The target is a DUF473 domain-containing protein from Methanomicrobiales: MKCAALTSISPDIIKELKSGRPRTIELQSTHNIVTVAEVEPGPDTHIFMTSTDVEDLSPGDAGICVFVLSTSLSMKRVVEFSQGGTMYEERERVSARVQVKFCATSVIKGVYRDGLMKPTKVEVLKSSCYHAG

The starting design is an 85-residue minibinder: LSLREIRKLLYDFLALYLDFMKNKKTLTLNQKREALNSLKYHYKKITERVPLDTAEYRRAVKEFKEQLDEVARMVAEAEGRGDPN

This is the structural model for those sequences.
Amino acid sequence: MKCAALTSISPDIIKELKSGRPRTIELQSTHNIVTVAEVEPGPDTHIFMTSTDVEDLSPGDAGICVFVLSTSLSMKRVVEFSQGGTMYEERERVSARVQVKFCATSVIKGVYRDGLMKPTKVEVLKSSCYHAG
Amino acid sequence: LSLREIRKLLYDFLALYLDFMKNKKTLTLNQKREALNSLKYHYKKITERVPLDTAEYRRAVKEFKEQLDEVARMVAEAEGRGDPN
Repeated sequence: MKCAALTSISPDIIKELKSGRPRTIELQSTHNIVTVAEVEPGPDTHIFMTSTDVEDLSPGDAGICVFVLSTSLSMKRVVEFSQGGTMYEERERVSARVQVKFCATSVIKGVYRDGLMKPTKVEVLKSSCYHAG
Repeated sequence: LSLREIRKLLYDFLALYLDFMKNKKTLTLNQKREALNSLKYHYKKITERVPLDTAEYRRAVKEFKEQLDEVARMVAEAEGRGDPN
């Protein structure tokens, strides 16, 4: 199963999601923001989540699959320190919010970087996540 | 410049552009101006630092210029309408 990936997610958030309650997560990394912008939420839409950074993804890495219930983007003004940490300036930063619900534990089977401007995607092998209908 | 650093520069622009395009109907005129200024800043950083010896990089820079010009046009139109600040 090939899907989008949210990366560098707090392990505590991943642990809490495994309880099965839906949760809204705020994301600030630009790869995660672009990923969220390209995902269409819906009852059958699922993505991979991991605590691993996007550039370090490799086969065998563990994570979870989640359903994507809703998404939004917003822009905030934030203070950033520039070169050397001795100066700062206000900049507009994009933040993404995504509402997710646990689907399954999973392991990366393959990593796909299909272009410079395309978010990294993964193929995953789900652990069992069956619930009686 | 590493591939990771190049991707970050490009994604900074892309995230701002996608945010603008998804939210433009609800942005005030001042917010649209701020978004355009941020896009201009990041485009300048890209043209200063991303090497243009690769067709993929040249294509990305060209697409970003087109996107920047599109946003500039939308802001100018909003200014001409007198949209609220």

Binder helix 1 lies across a largely nonpolar surface that includes target Thr30, Val34, Ala37, Val94 and Met117, with target Glu55 at one end and the strand carrying Leu73 and Ser74 at the other. Helix 2 faces target Arg77 and Glu92, and helix 3 covers the target loop bearing Leu116 and Met117.

All structures and binding effects described here are computed, not measured. Each trial makes one replacement in the parent sequence, meaning the best binder so far.

## Trial 1: Leu14→Arg

Leu14→Arg, in helix 1, leaves predicted binding about the same and is not kept. Arginine preserves leucine's packing against target Val34 and Met117 and adds a salt bridge to target Glu38. The cost of partly burying a charge may cancel the benefit of pairing it.

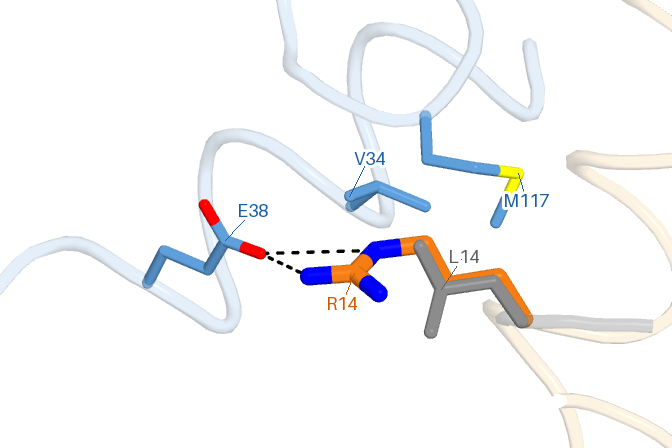
Leu14→Arg, with the old side chain gray, the new one orange, and target Val34, Glu38 and Met117 blue. In every panel, a dashed line is a polar contact in that particular model; some don't hold up in repeat predictions, and the text doesn't count them.

## Trial 2: Glu34→Arg

Glu34→Arg, in helix 2, is predicted to stabilize the complex greatly and enters the parent sequence. Glutamate pairs with target Arg77 but lies near the like charge of target Glu92. Arginine reverses this, pairing with Glu92 while sitting close to Arg77, and it also packs against both.

Elsewhere, binder Leu16 and Asp19 gain contact with target Met75, and Asp19 packs against target Ser74. Since either residue meets one attraction and one repulsion, the gain plausibly comes from closer packing across this region.

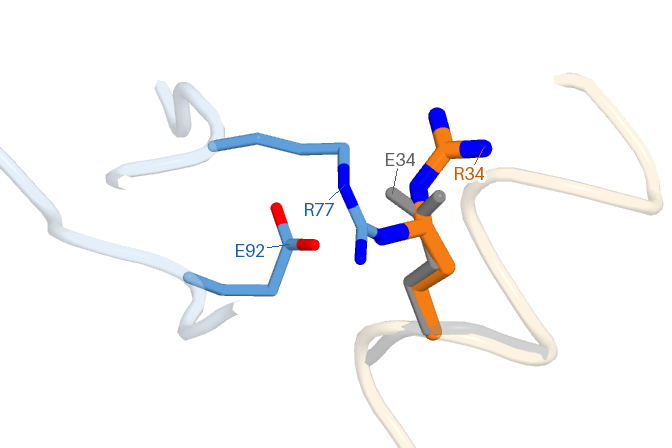
Glu34→Arg beside target Arg77 and Glu92.

## Trial 3: Leu14→Phe

Leu14→Phe brings a large predicted loss, so leucine stays. The ring still touches target Val34 and Met117, but binder Lys22 loses contact with target Leu73, and binder Ala60 with target Met117. Given that flexible arginine is tolerated here, the likely problem is a broad, rigid ring shifting the binder.

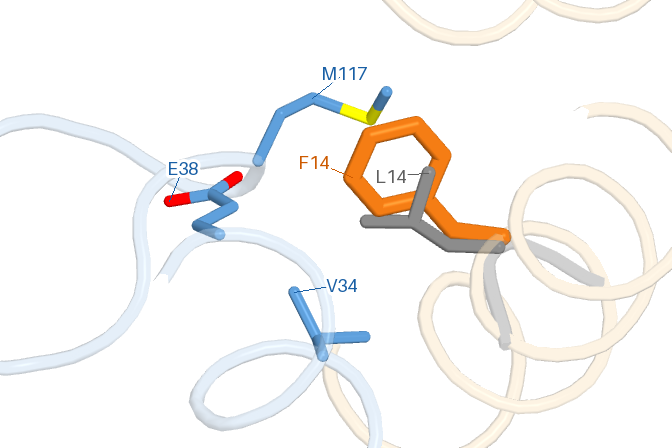
Leu14→Phe with target Val34, Glu38 and Met117.

## Trial 4: Leu18→Met

Leu18→Met, in helix 1, is level with the parent sequence by the score and is set aside. Both side chains rest on target Val34 and Ala37, and methionine also reaches target Glu38. Extending a nonpolar chain toward a charged residue apparently adds little.

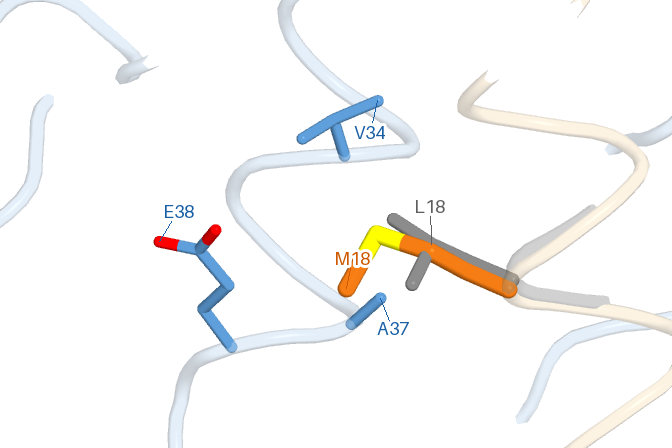
Leu18→Met near target Val34, Ala37 and Glu38.

## Trial 5: Ala15→Tyr

Ala15→Tyr, in helix 1, is predicted to destabilize the complex severely and is dropped. Alanine's methyl group sits against target Thr30 and Ile33. The tyrosine variant cannot be placed reliably, so its contacts are unknown, but the ring probably lacks room.

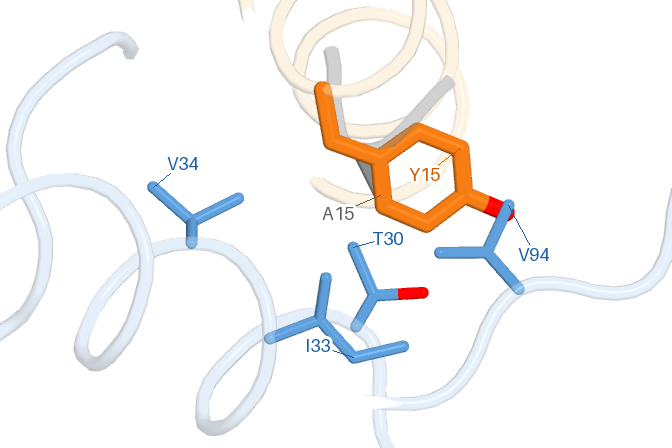
Ala15→Tyr with target Thr30, Ile33, Val34 and Val94.

## Trial 6: Ala15→Met

Ala15→Met is also expected to hurt badly, and alanine remains. Again, no trustworthy arrangement emerges to compare with alanine's fit against target Thr30 and Ile33. That a flexible side chain fares poorly too suggests a limit on size.

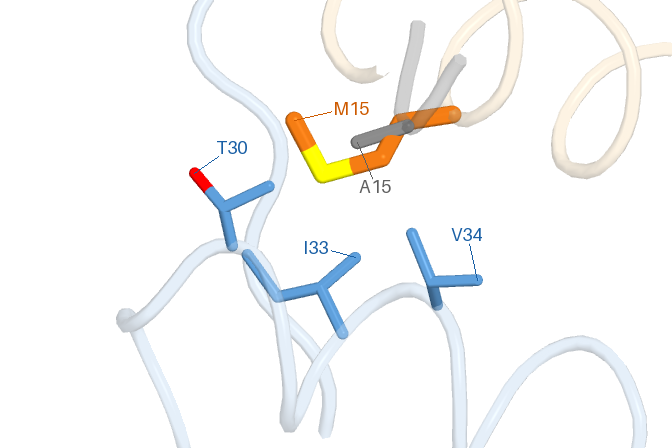
Ala15→Met with target Thr30, Ile33 and Val34.

## Trial 7: Lys8→Arg

Lys8→Arg, in helix 1, is predicted to be neutral and is not adopted. Neither side chain makes lasting contact with the target, and the positive charge is conserved.

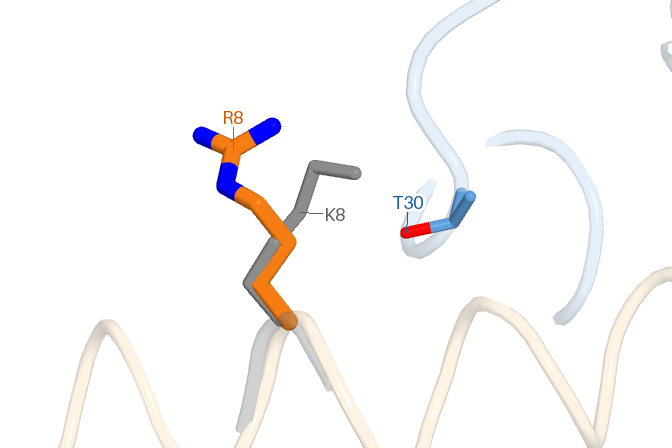
Lys8→Arg and target Thr30.

## Trial 8: Arg7→Trp

With Arg7→Trp, in helix 1, the design is predicted to bind much more weakly, so arginine stays. Its salt bridge to target Glu55 gives way to ring packing against target Val54, Glu55 and Arg113. Farther off, binder Arg34 loses its salt bridge, and binder Asp19 and Lys22 lose packing with target Ser74 and Leu73, respectively. Added surface seems a poor substitute for the charge pair.

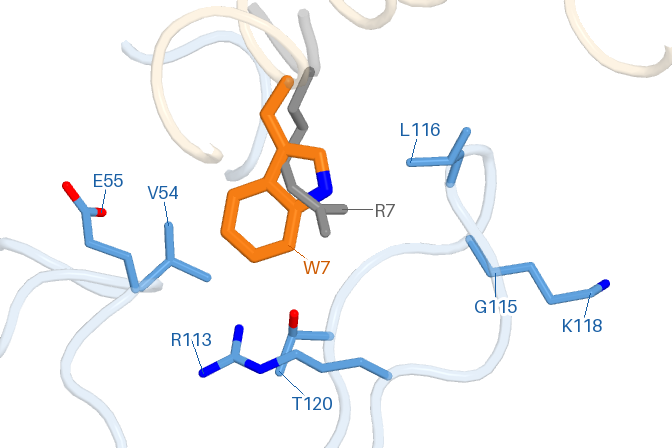
Arg7→Trp among target residues including Val54, Glu55 and Arg113.

## Trial 9: Leu18→Val

Leu18→Val is a predicted gain and joins the parent sequence. Leucine touches target Val34 and Ala37, whereas valine here touches only Ala37, and binder Lys22 loses contact with target Leu73. The contacts do not explain the improvement, though a shorter side chain may let the helix settle more easily.

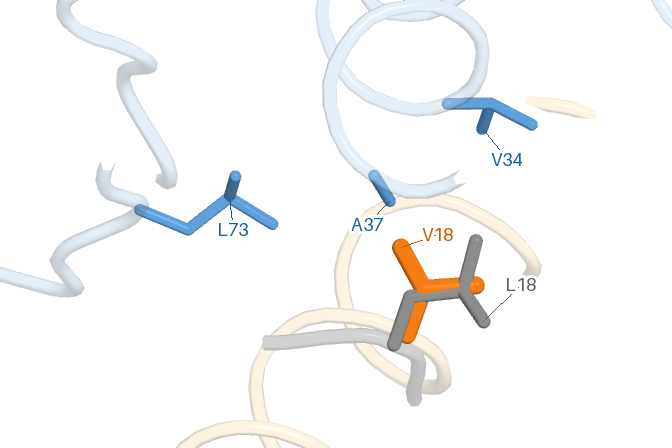
Leu18→Val with target Val34, Ala37 and Leu73.

## Trial 10: Asp69→Glu

Asp69→Glu, in helix 3, makes no appreciable difference to predicted binding and is left out. Both acidic side chains lie away from the target, so the extra length presumably has nothing to engage.

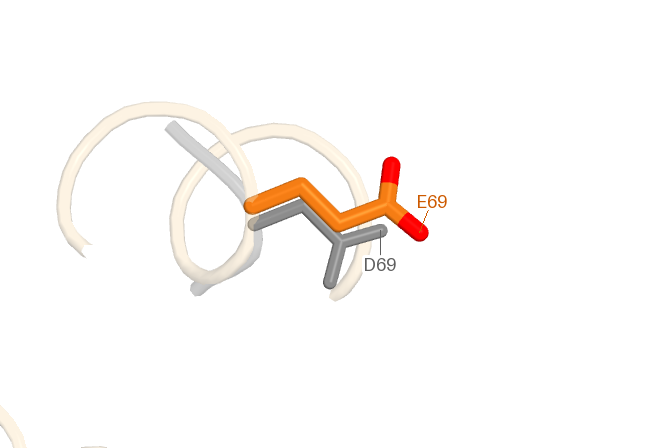
Asp69→Glu, with no target residue close enough to be drawn.

## Trial 11: Asp19→Phe

Asp19→Phe, in helix 1, roughly ties with the parent sequence by the score and is not kept. Aspartate lies against target Leu73 and Val94, and the ring extends this packing to target Ser74 and Met75. However, binder Asn23 and Glu56 lose their hydrogen bonds to the target backbone, and binder Ala35 parts from target Met75. These changes may cancel.

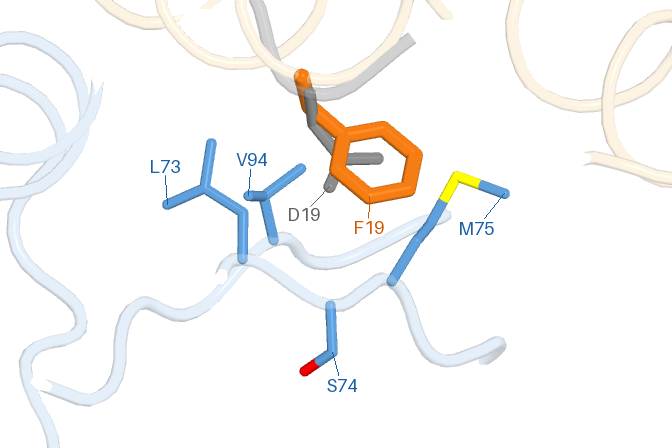
Asp19→Phe beside target Leu73, Ser74, Met75 and Val94.

## Trial 12: Leu16→Phe

With Leu16→Phe, in helix 1, the design is predicted to bind more tightly and becomes the parent sequence. Phenylalanine keeps leucine's contacts with target Glu92 and Val94 and adds target Met75, which leucine no longer reaches in this background. Fuller coverage of these strands appears to outweigh the hydrogen bond and packing lost between binder Tyr41 and target Arg91.

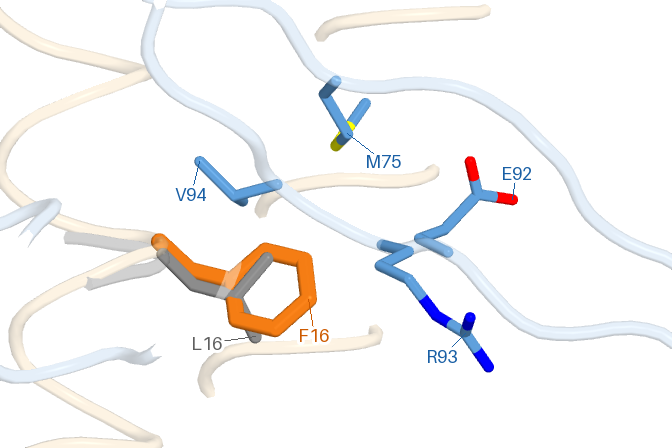
Leu16→Phe with target Met75, Glu92, Arg93 and Val94.

## Trial 13: Arg7→Tyr

Arg7→Tyr is far inferior by the score and is discarded. Arginine pairs with target Glu55 despite the nearby positive charge of target Arg113, while tyrosine finds no stable partner. Binder Arg4 takes up a salt bridge to Glu55 without rescuing the design. Together with the tryptophan result, this suggests that the charge matters at binder position 7 specifically.

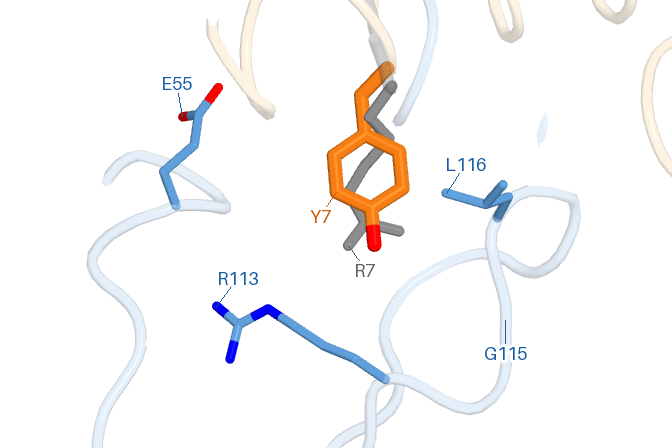
Arg7→Tyr near target Glu55, Arg113, Gly115 and Leu116.

## Trial 14: Asp19→Tyr

Asp19→Tyr is expected neither to help nor to hurt, and aspartate stays. Both touch target Leu73 and Val94, but tyrosine trades a hydrogen bond to the backbone of target Ser74 for packing against Ser74 and Met75. Binder Lys22 shifts its packing from target Ala37 to Leu73, while binder Arg34 and Tyr41 pick up target Met75 and Arg91, respectively. As with phenylalanine, added packing seems only to offset what is lost.

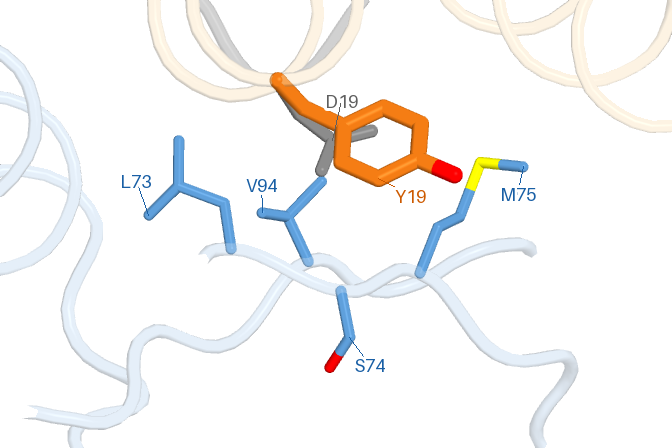
Asp19→Tyr beside target Leu73, Ser74, Met75 and Val94.

## Trial 15: Phe64→Ala

Phe64→Ala, in helix 3, leaves predicted stability essentially unchanged and is not carried forward. The ring rests on target Met117, which alanine only grazes, and binder Glu56 loses its hydrogen bond to the target backbone. New packing may compensate: binder Leu10 meets target Met117, binder Ala60 meets target Leu116, and binder Arg7 settles against target Glu55.

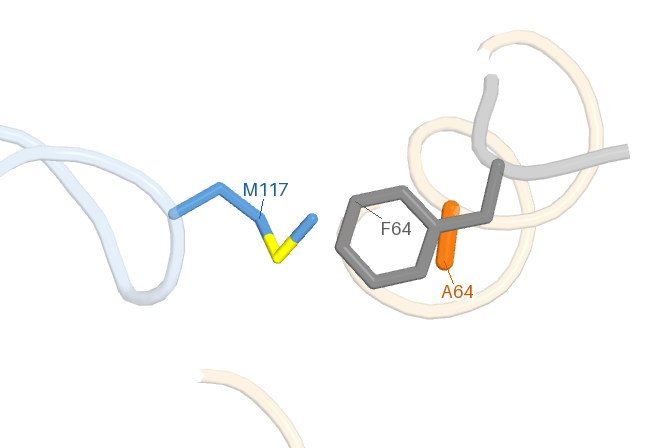
Phe64→Ala and target Met117.

## Trial 16: Asn23→Ala

Asn23→Ala, in helix 1, is a predicted loss, so asparagine is retained. Its amide hydrogen-bonds to the backbone of target Leu73, whereas alanine holds no steady contact. Binder Asp19 also loses its bond to the backbone of target Ser74. Unlike the aromatic replacements at position 19, this one removes polar contacts without adding packing, which may explain the cost.

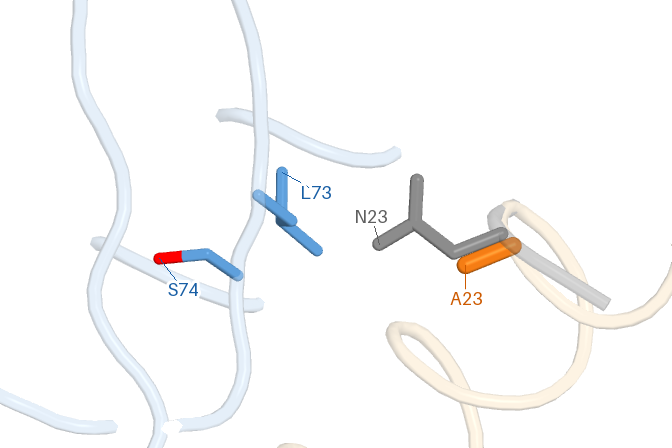
Asn23→Ala with target Leu73 and Ser74.

## The resulting design

The best design carries Leu16→Phe/Leu18→Val/Glu34→Arg. It is far superior to the start by the score, and its interface is modelled with confidence.

Its sequence is: LSLREIRKLLYDFLAFYVDFMKNKKTLTLNQKRRALNSLKYHYKKITERVPLDTAEYRRAVKEFKEQLDEVARMVAEAEGRGDPN

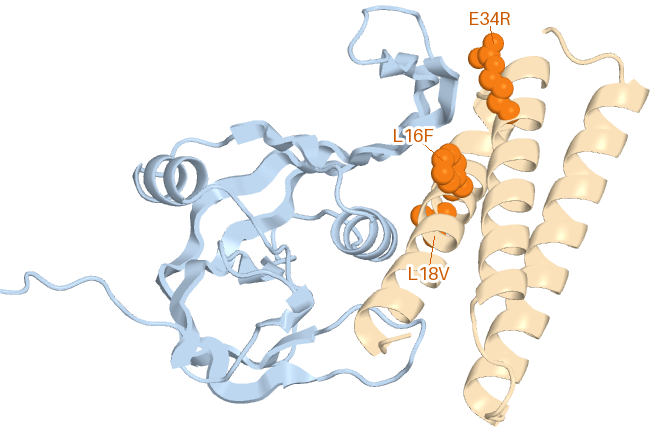
The whole final complex, with the target pale blue, the binder pale orange and the side chains that differ from the start as orange spheres.

## What this target wants

The predictions favor an interface carried mainly by binder helix 1. They prefer arginine at position 7 to pair with target Glu55, a small alanine at 15 against target Thr30 and Ile33, and phenylalanine at 16 over target Met75 and Val94. Compact valine suits position 18 beside target Ala37, and asparagine at 23 supplies a hydrogen bond to the target backbone. Binder Tyr11 makes broad contacts, although no trial tests its importance.

On helix 2, arginine is strongly favored over glutamate at position 34. It still packs against target Arg77 and Glu92 in the final model, where its salt bridge is no longer seen.

The predictions argue against enlarging binder Ala15, placing aromatic rings at 7 or 14, and removing the amide at 23. The replacements tried at binder positions 8, 19, 64 and 69 change little, and extra contacts alone are no assurance of a predicted gain.